Changing a nanobody against a DM13 domain-containing protein

The target, a DM13 domain-containing protein from Tylenchomorpha: MLQSGPIKVLDTKTIEVTEFTFLSDNLPAWFMVGKEIMPNAKGHIVPIFDKINKSFNCDSLREYHNETVTLRLPDPFDIKDVFWFAIFSIPRNIPLSHIYLPYNDMQLPPDLVNLQTPQCIWRRNIA

The starting nanobody, numbered sequentially like the target: DVQLVESGGGLVQPGGSLRLSCAASESIFRKNSMAWYRQGPGEQRELVAVIGKSGSKIYADSVKGRFTISRDNAKNMVYLLMSNLRPEDTAVYYCNRIDRGPWGQGTQVTVSS

Backbone model:
């Protein structure tokens, strides 16, 4: 199961996914953004931002049950630098869902939080 | 009045070139990224190229290096220069903003020997 309410772009760095439900079926997935015309593995993982602890989570998505999730684009990117936003499984190289973000030419509120946002790196687990 | 008028299509040999034009109403063109889509027989309409208001450009991998999108903001025109055309480029081509109707009639491009 994969659903959400509206996807909100709050400022140049912040996306809010409202009422997010994600039931993993042993398929690791991440929020991702990229510049290409279609989602692909060359995109960038978007960490989940914990507003209370001011921390970032780069792990593959856990199960979510109607939760609002705050995301911040990894440095040095902001919304104007990307075209697609997706939930993507890197190991399977498939998008689970995507939308396009035509904000590369629009004015958005500036990022007043001004926190350094990590670049999440996925590495294949070699056992 | 909301209008999209595509033109410039035709029959060409493989390796040939065509320049597509799109006249868009101000309401569609203004403040929007513009795009070219194409739809082959029995296929879904697919995004081919996107151009932002400031001129930033994005291309599908299948056309990168062969197609060039451009826009003339003064005339509300969008163009697609297609070079080194292949039979798989055969489709009806449409212009529009991203993921929004209404659609124009499109312009047929046929690449055949």
């Amino acid at each position: 199961m994969l659903q959400s309410g509206p996807i909100k772009v709050l400022d140049t760095k912040t996306i809010e996914v409202t009422e997010f439900t994600f039931l993993s079926d042993n398929l690791p997935a991440w929020f991702m953004v990229g510049k290409e015309i279609m989602p692909n593995a060359k995109g960038h993982i978007v960490p989940i931002f914990d507003k209370i602890n001011k921390s970032f989570n780069c792990d593959s998505l856990r199960e979510y049950h109607n939760e609002t999730v705050t995301l911040r684009l990894p440095d040095p990117f902001d919304i104007k630098d990307v075209f697609w936003f997706a939930i993507f499984s890197i190991p399977r190289n498939i998008p689970l869902s995507h939308i396009y973000l035509p904000y590369n030419d629009m004015q958005l509120p500036p990022d007043l939080v001004n926190l350094q946002t990590p670049q999440c790196i996925w590495r294949r687990n070699i056992a | 009045d909301v209008q999209l008028v595509e033109s410039g299509g035709g029959l060409v040999q493989p390796g040939g070139s065509l320049r597509l034009s799109c006249a868009a109403s101000e309401s569609i063109f203004r403040k929007n990224s513009m795009a070219w889509y194409r739809q082959g027989p029995g296929e879904q309409r697919e995004l081919v190229a996107v151009i932002g208001k400031s001129g930033s450009k994005i291309y599908a991998d299948s056309v990168k290096g062969r197609f060039t999108i451009s826009r003339d903001n003064a005339k509300n025109m969008v163009y697609l220069l297609m070079s080194n055309l292949r039979p798989e480029d055969t489709a009806v081509y449409y212009c529009n903003r991203i993921d929004r109707g209404p659609w124009g009639q499109g312009t047929q491009v046929t690449v055949s020997s």

All structures and binding outcomes here are computed predictions, not measurements.

Q: Binder G52, in CDR2, only grazes target D105. How would a version with G52L compare with the reference, the best design so far?

A: Predicted affinity is comparable, so the starting design remains the reference. The leucine finds no steady contact, which may be why its bulk adds nothing.

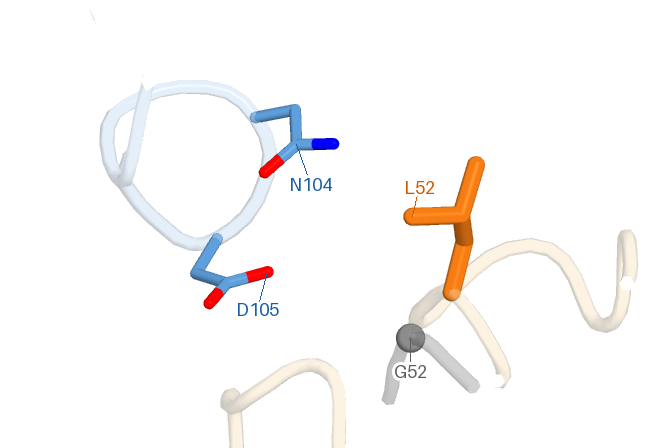
G52L near target N104 and D105, with the old side chain gray, the new one orange and target residues blue. Throughout, dashed lines are the polar contacts of just the one model drawn; the description keeps to bonds found in a majority of the models.

Q: Also in CDR2, S56 brushes target N104 and D105, and I58 rests on target I37 and F83. Suppose G52L, S56K and I58N came together. Would binding be poorer?

A: No, it is predicted to be better, and this becomes the reference. The pose shifts, and binder S33 loses its hydrogen bond to target D105. L52 now packs against target F83, Y100 and P102. K56 hydrogen-bonds to the target backbone at V82, L101 and Y103, and N58 at K35 and E36. Backbone carbonyls suit such donors, which may anchor the new pose, though no substitution can take sole credit.

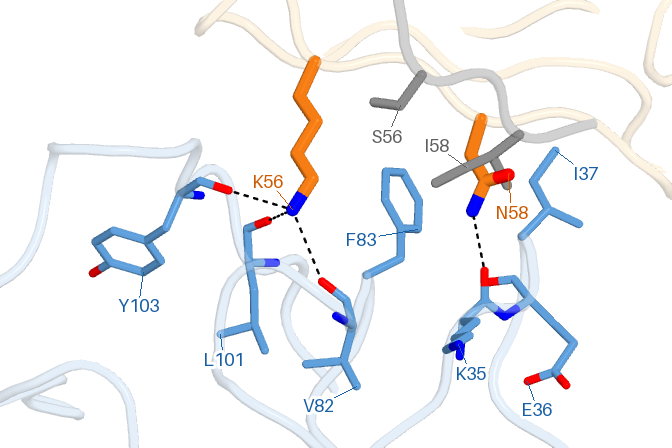
I58N and S56K among target K35, E36, I37, V82, F83, L101 and Y103.

Q: Besides its backbone bonds, binder N58 touches target I37 and F83. Is it true that N58E would leave binding unaffected?

A: No, predicted binding drops sharply, and the reference stands. No reliable pose emerges. Glutamate cannot donate side-chain hydrogen bonds and brings negative charge near target E36, both plausible causes.

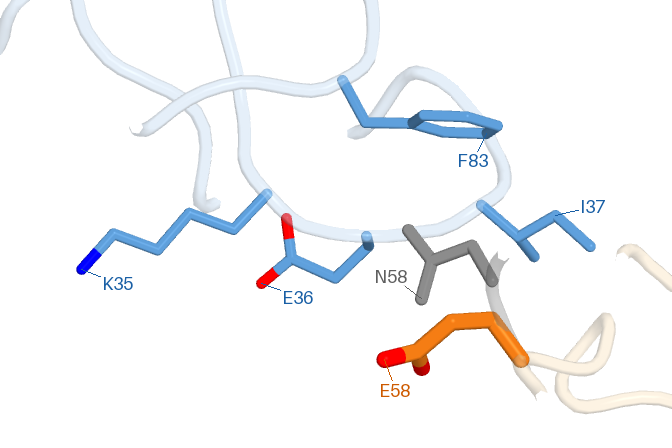
N58E with target K35, E36, I37 and F83.

Q: Binder S54, in CDR2, only skims target P102. If S54F were adopted, would it be worth keeping?

A: Yes, modelled binding improves, making this the reference. The ring lies against target P102, Y103 and Q107, while its backbone hydrogen-bonds to N104. Binder K53 gains contact with target P102, and K56 with target I79 and K80. The ring probably covers a surface that serine left exposed.

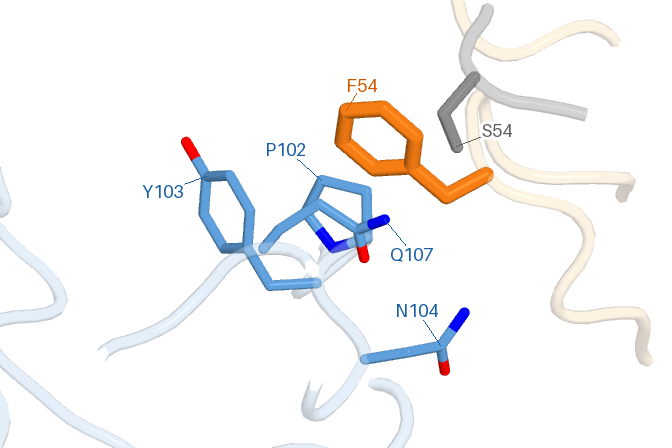
S54F with target P102, Y103, N104 and Q107.

Q: Binder K53 touches target P102, F54 covers the patch around it, and N58 bonds to the target backbone. Imagine K53S, F54Q and N58D together. How would affinity compare?

A: It is predicted to be far lower, so the reference stays. The complex cannot be placed reliably. Losing both the ring and the amide donor could explain this, but their shares are unknown.

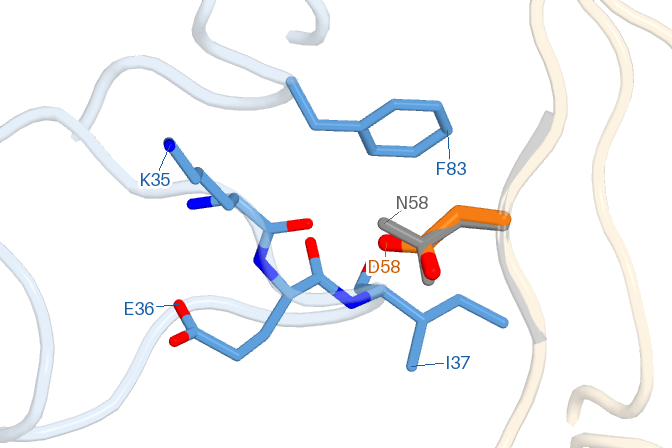
N58D laid onto the earlier pose, with target K35, E36, I37 and F83.

Q: Binder N58 sits against hydrophobic target I37 and F83. Suppose N58F were present. Would the nanobody bind more poorly?

A: Yes, much more poorly by prediction, and it is dropped. No dependable pose forms. Despite the hydrophobic neighbors, this site seems to need a compact hydrogen-bond donor.

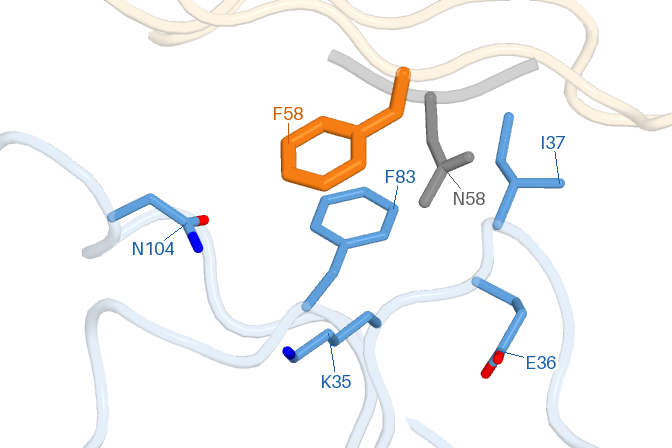
N58F with target K35, E36, I37, F83 and N104.

Q: Binder K53 and F54 meet target P102, and N58 holds target K35 and E36. Would K53Y, F54W and N58P together leave binding unaffected?

A: No, computed binding falls steeply, and the reference holds. In a shifted pose, Y53 touches target N104, W54 hydrogen-bonds to target K80's backbone, and P58 keeps only target F83. Proline's inability to donate hydrogen bonds may contribute, as may the larger rings.

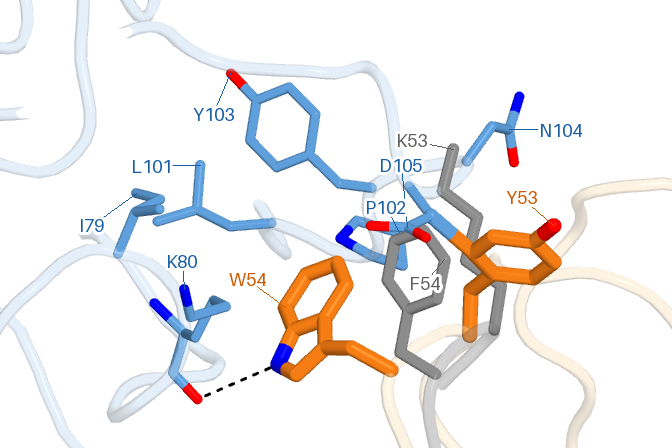
F54W and K53Y, with the old binder laid onto the new pose, near target K80, P102, Y103 and N104.

Q: Binder F54 contacts target P102, Y103, N104 and Q107. Would F54Y be worth adopting?

A: Not especially; predicted binding barely changes, so F54 stays. Tyrosine makes the same contacts, suggesting that the ring does the work and the hydroxyl adds little.

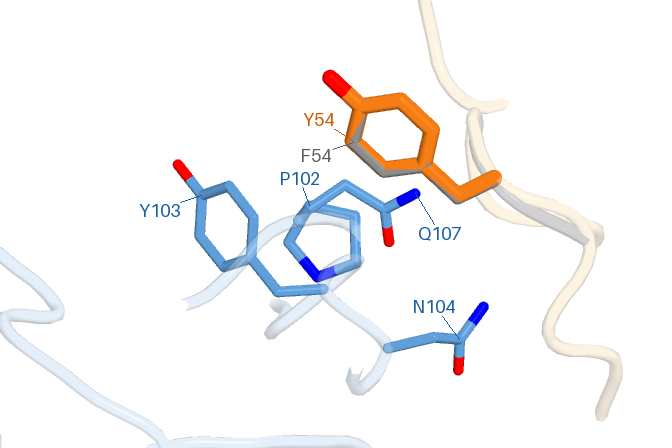
F54Y with target P102, Y103, N104 and Q107.

Q: Binder Y59, in CDR2, only brushes target I37. Imagine a version with Y59W. How would its affinity compare?

A: Expected affinity is roughly unchanged, as is the reference. Tryptophan makes equally faint contact, so this position appears peripheral.

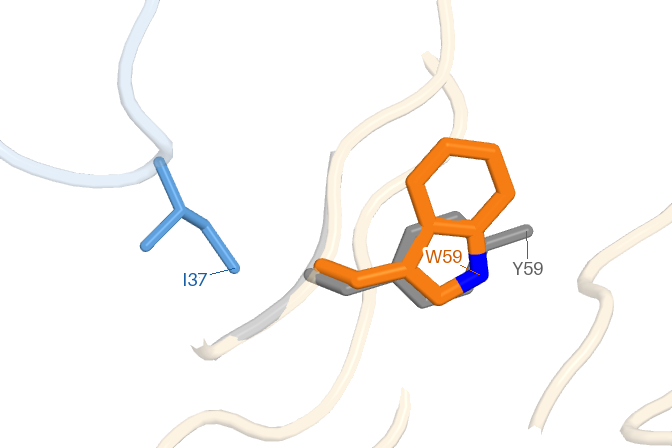
Y59W beside target I37.

Q: Binder V50 in CDR2 and N58 both rest on target I37 and F83, while I98 in CDR3 touches target Y100. Suppose V50L, N58D and I98F were present. Would binding be poorer?

A: Yes, far poorer in the prediction, and none is kept. There is no trustworthy pose. Aspartate again removes the amide donor, which leaves the effect of the two larger hydrophobic residues uncertain.

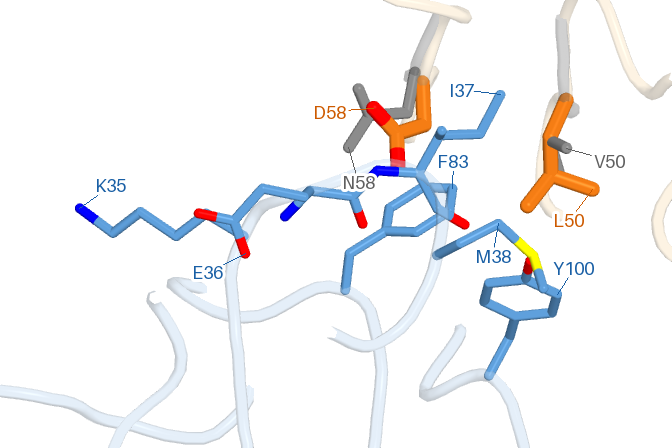
N58D and V50L laid onto the earlier pose, with target K35, E36, I37, M38, F83 and Y100.

Q: Binder K56 hydrogen-bonds to the backbone of target I79, V82, L101 and Y103 and touches K80, F83 and P102. Is it true that K56N would leave binding unaffected?

A: No, modelled binding drops heavily, so lysine stays. Asparagine bonds only to target N104 and the P102 backbone, and binder F54 loses its hold on target N104 and Q107. Lysine's reach and positive charge probably let it engage a cluster of carbonyls that asparagine cannot.

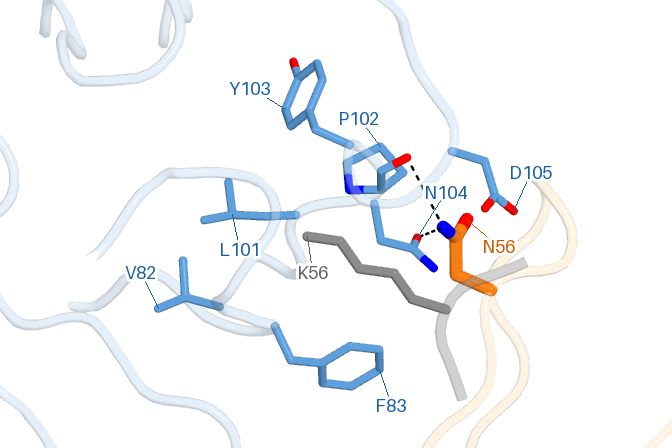
K56N with target V82, F83, L101, P102, Y103 and N104.

Q: Binder Y59 has only its faint contact with target I37. If Y59L were adopted, would it be worth keeping?

A: Not particularly; computed binding is about the same, and the reference stands. Leucine also just grazes target I37, so a ring seems unnecessary. Binder N58 loses its bond to target E36 without evident cost.

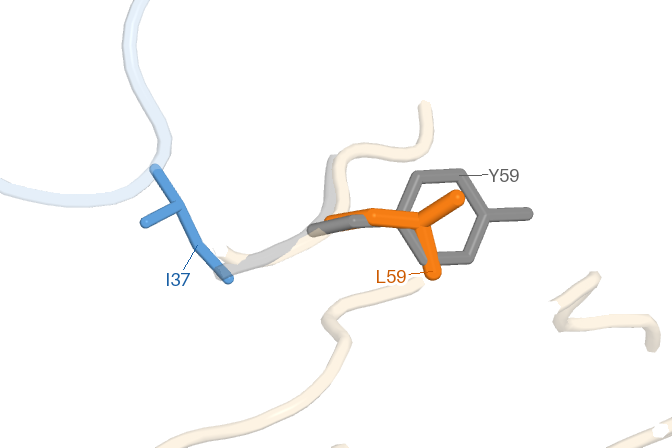
Y59L beside target I37.

Q: Binder L52 lies on target F83, Y100 and P102, K53 touches P102, and Y59 skims I37. Imagine L52M, K53L and Y59I together. How would affinity compare?

A: It is predicted to be much lower, and the set is discarded. M52 and I59 keep the old contacts, while L53 has no steady partner. The contacts do not explain the drop, since K53's contact also vanishes harmlessly with F54Y and Y59L.

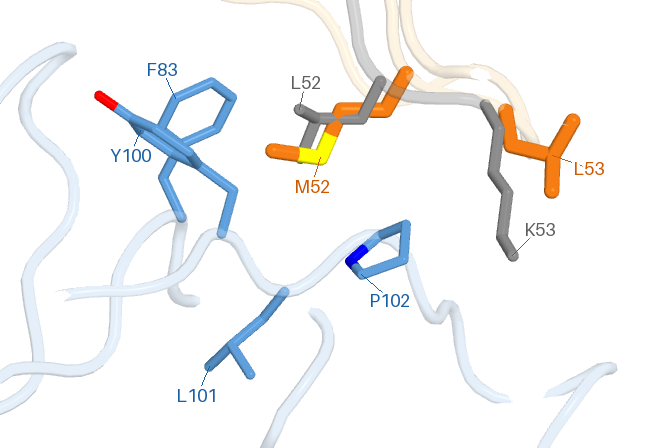
L52M and K53L with target F83, Y100, L101 and P102.

Q: Binder V50 and L52 together cover target I37, F83, Y100 and P102, with Y59 at the edge. Suppose V50Y, L52G and Y59I were present. Would binding suffer?

A: Yes, predicted binding is far poorer, and the reference remains. The pose moves: Y50 touches only target F83, G52 grazes target D105, I59 still skims target I37, and binder F54 leaves target P102. Disrupted hydrophobic packing is a likely cause, though no substitution is isolated.

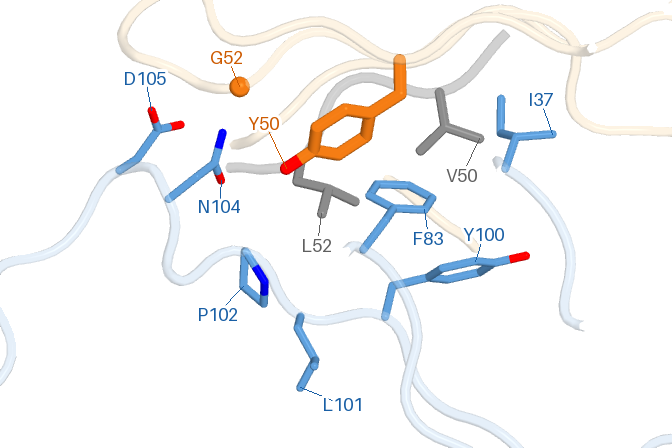
V50Y and L52G with target I37, F83, Y100, P102 and D105.

Q: Binder L52 and N58 both touch target F83, and Y59 brushes target I37. Would L52F, N58S and Y59F together leave binding unaffected?

A: No, expected binding falls sharply, and none carries forward. The pose is unreliable. Serine may be too short to replace asparagine's bonds, and F52 may crowd its site.

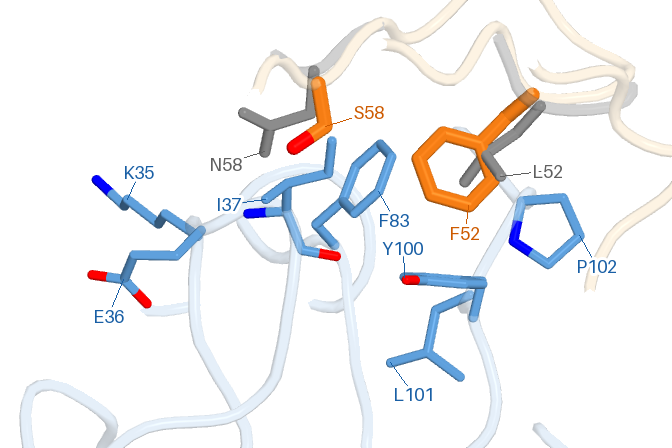
L52F and N58S laid onto the earlier pose, with target K35, E36, I37, F83, Y100 and P102.

Q: Binder V50 and N58 sit on target I37 and F83, and K57 between them in CDR2 grazes F83. Would V50I, K57E and N58H be worth adopting together?

A: No, modelled binding declines greatly, leaving the reference in place. No convincing pose appears. Histidine may fail to match asparagine's geometry, but the charge reversal or the bulkier I50 could also be responsible.

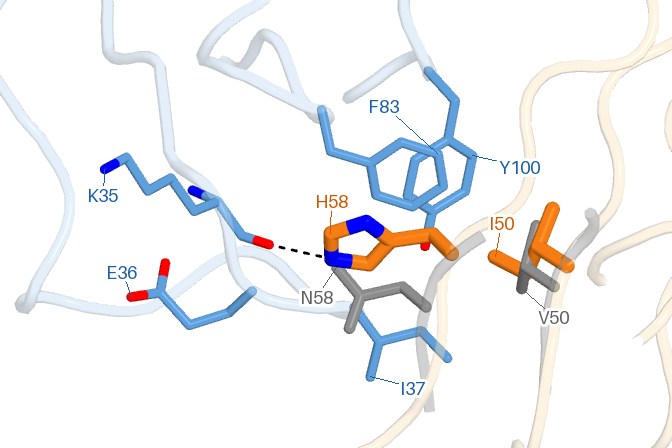
N58H and V50I with target K35, E36, I37, F83 and Y100.

Q: Binder F29, in CDR1, has no steady contact with the target. Imagine a version with F29V. How would its affinity compare?

A: Predicted affinity is higher, and this becomes the reference. Valine makes no steady contact either, but binder D99 in CDR3 gains a hydrogen bond to target H98. The effect is presumably indirect, and the contacts do not show how it arises.

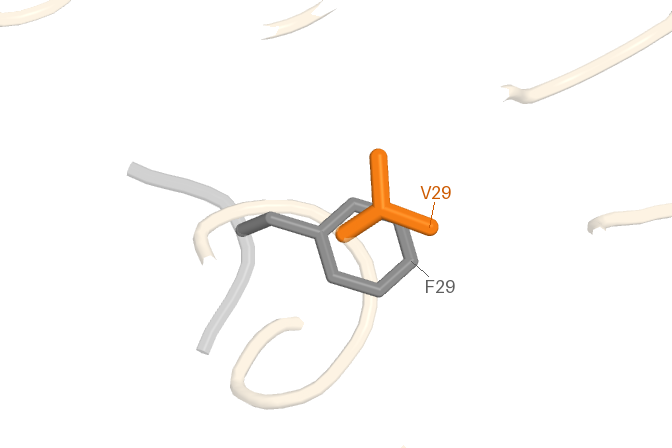
F29V, with no target residue close enough to draw.

The best design carries F29V, G52L, S54F, S56K and I58N, and is predicted to bind far better than the start, with a confidently modelled interface: DVQLVESGGGLVQPGGSLRLSCAASESIVRKNSMAWYRQGPGEQRELVAVILKFGKKNYADSVKGRFTISRDNAKNMVYLLMSNLRPEDTAVYYCNRIDRGPWGQGTQVTVSS

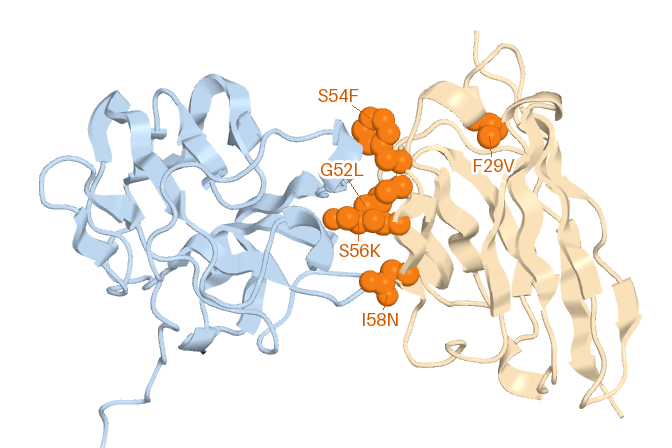
The final complex, target pale blue and binder pale orange, with side chains that differ from the start as orange spheres.

The predictions favor a binder that pairs hydrogen bonds to the target's backbone with fitted hydrophobic packing, mostly from CDR2. Position 56 wants a long, positive lysine to reach target I79, V82, L101 and Y103. Position 58 wants asparagine's compact amide beside target K35 and E36. Position 54 wants phenylalanine or tyrosine over target P102, Y103 and Q107.

Around these, the binder's aliphatic L47, V50, L52 and I98 cover target I37, M38, F83, Y100 and P102, with L52 engaging only once the pose shifts. Valine is favored over phenylalanine at binder position 29, while 59 tolerates tryptophan or leucine. The predictions argue against shortening K56 or replacing N58, particularly with an acidic or bulky residue. Changes at 50 and 53, or away from leucine at 52, also fare badly, but appear only in combinations.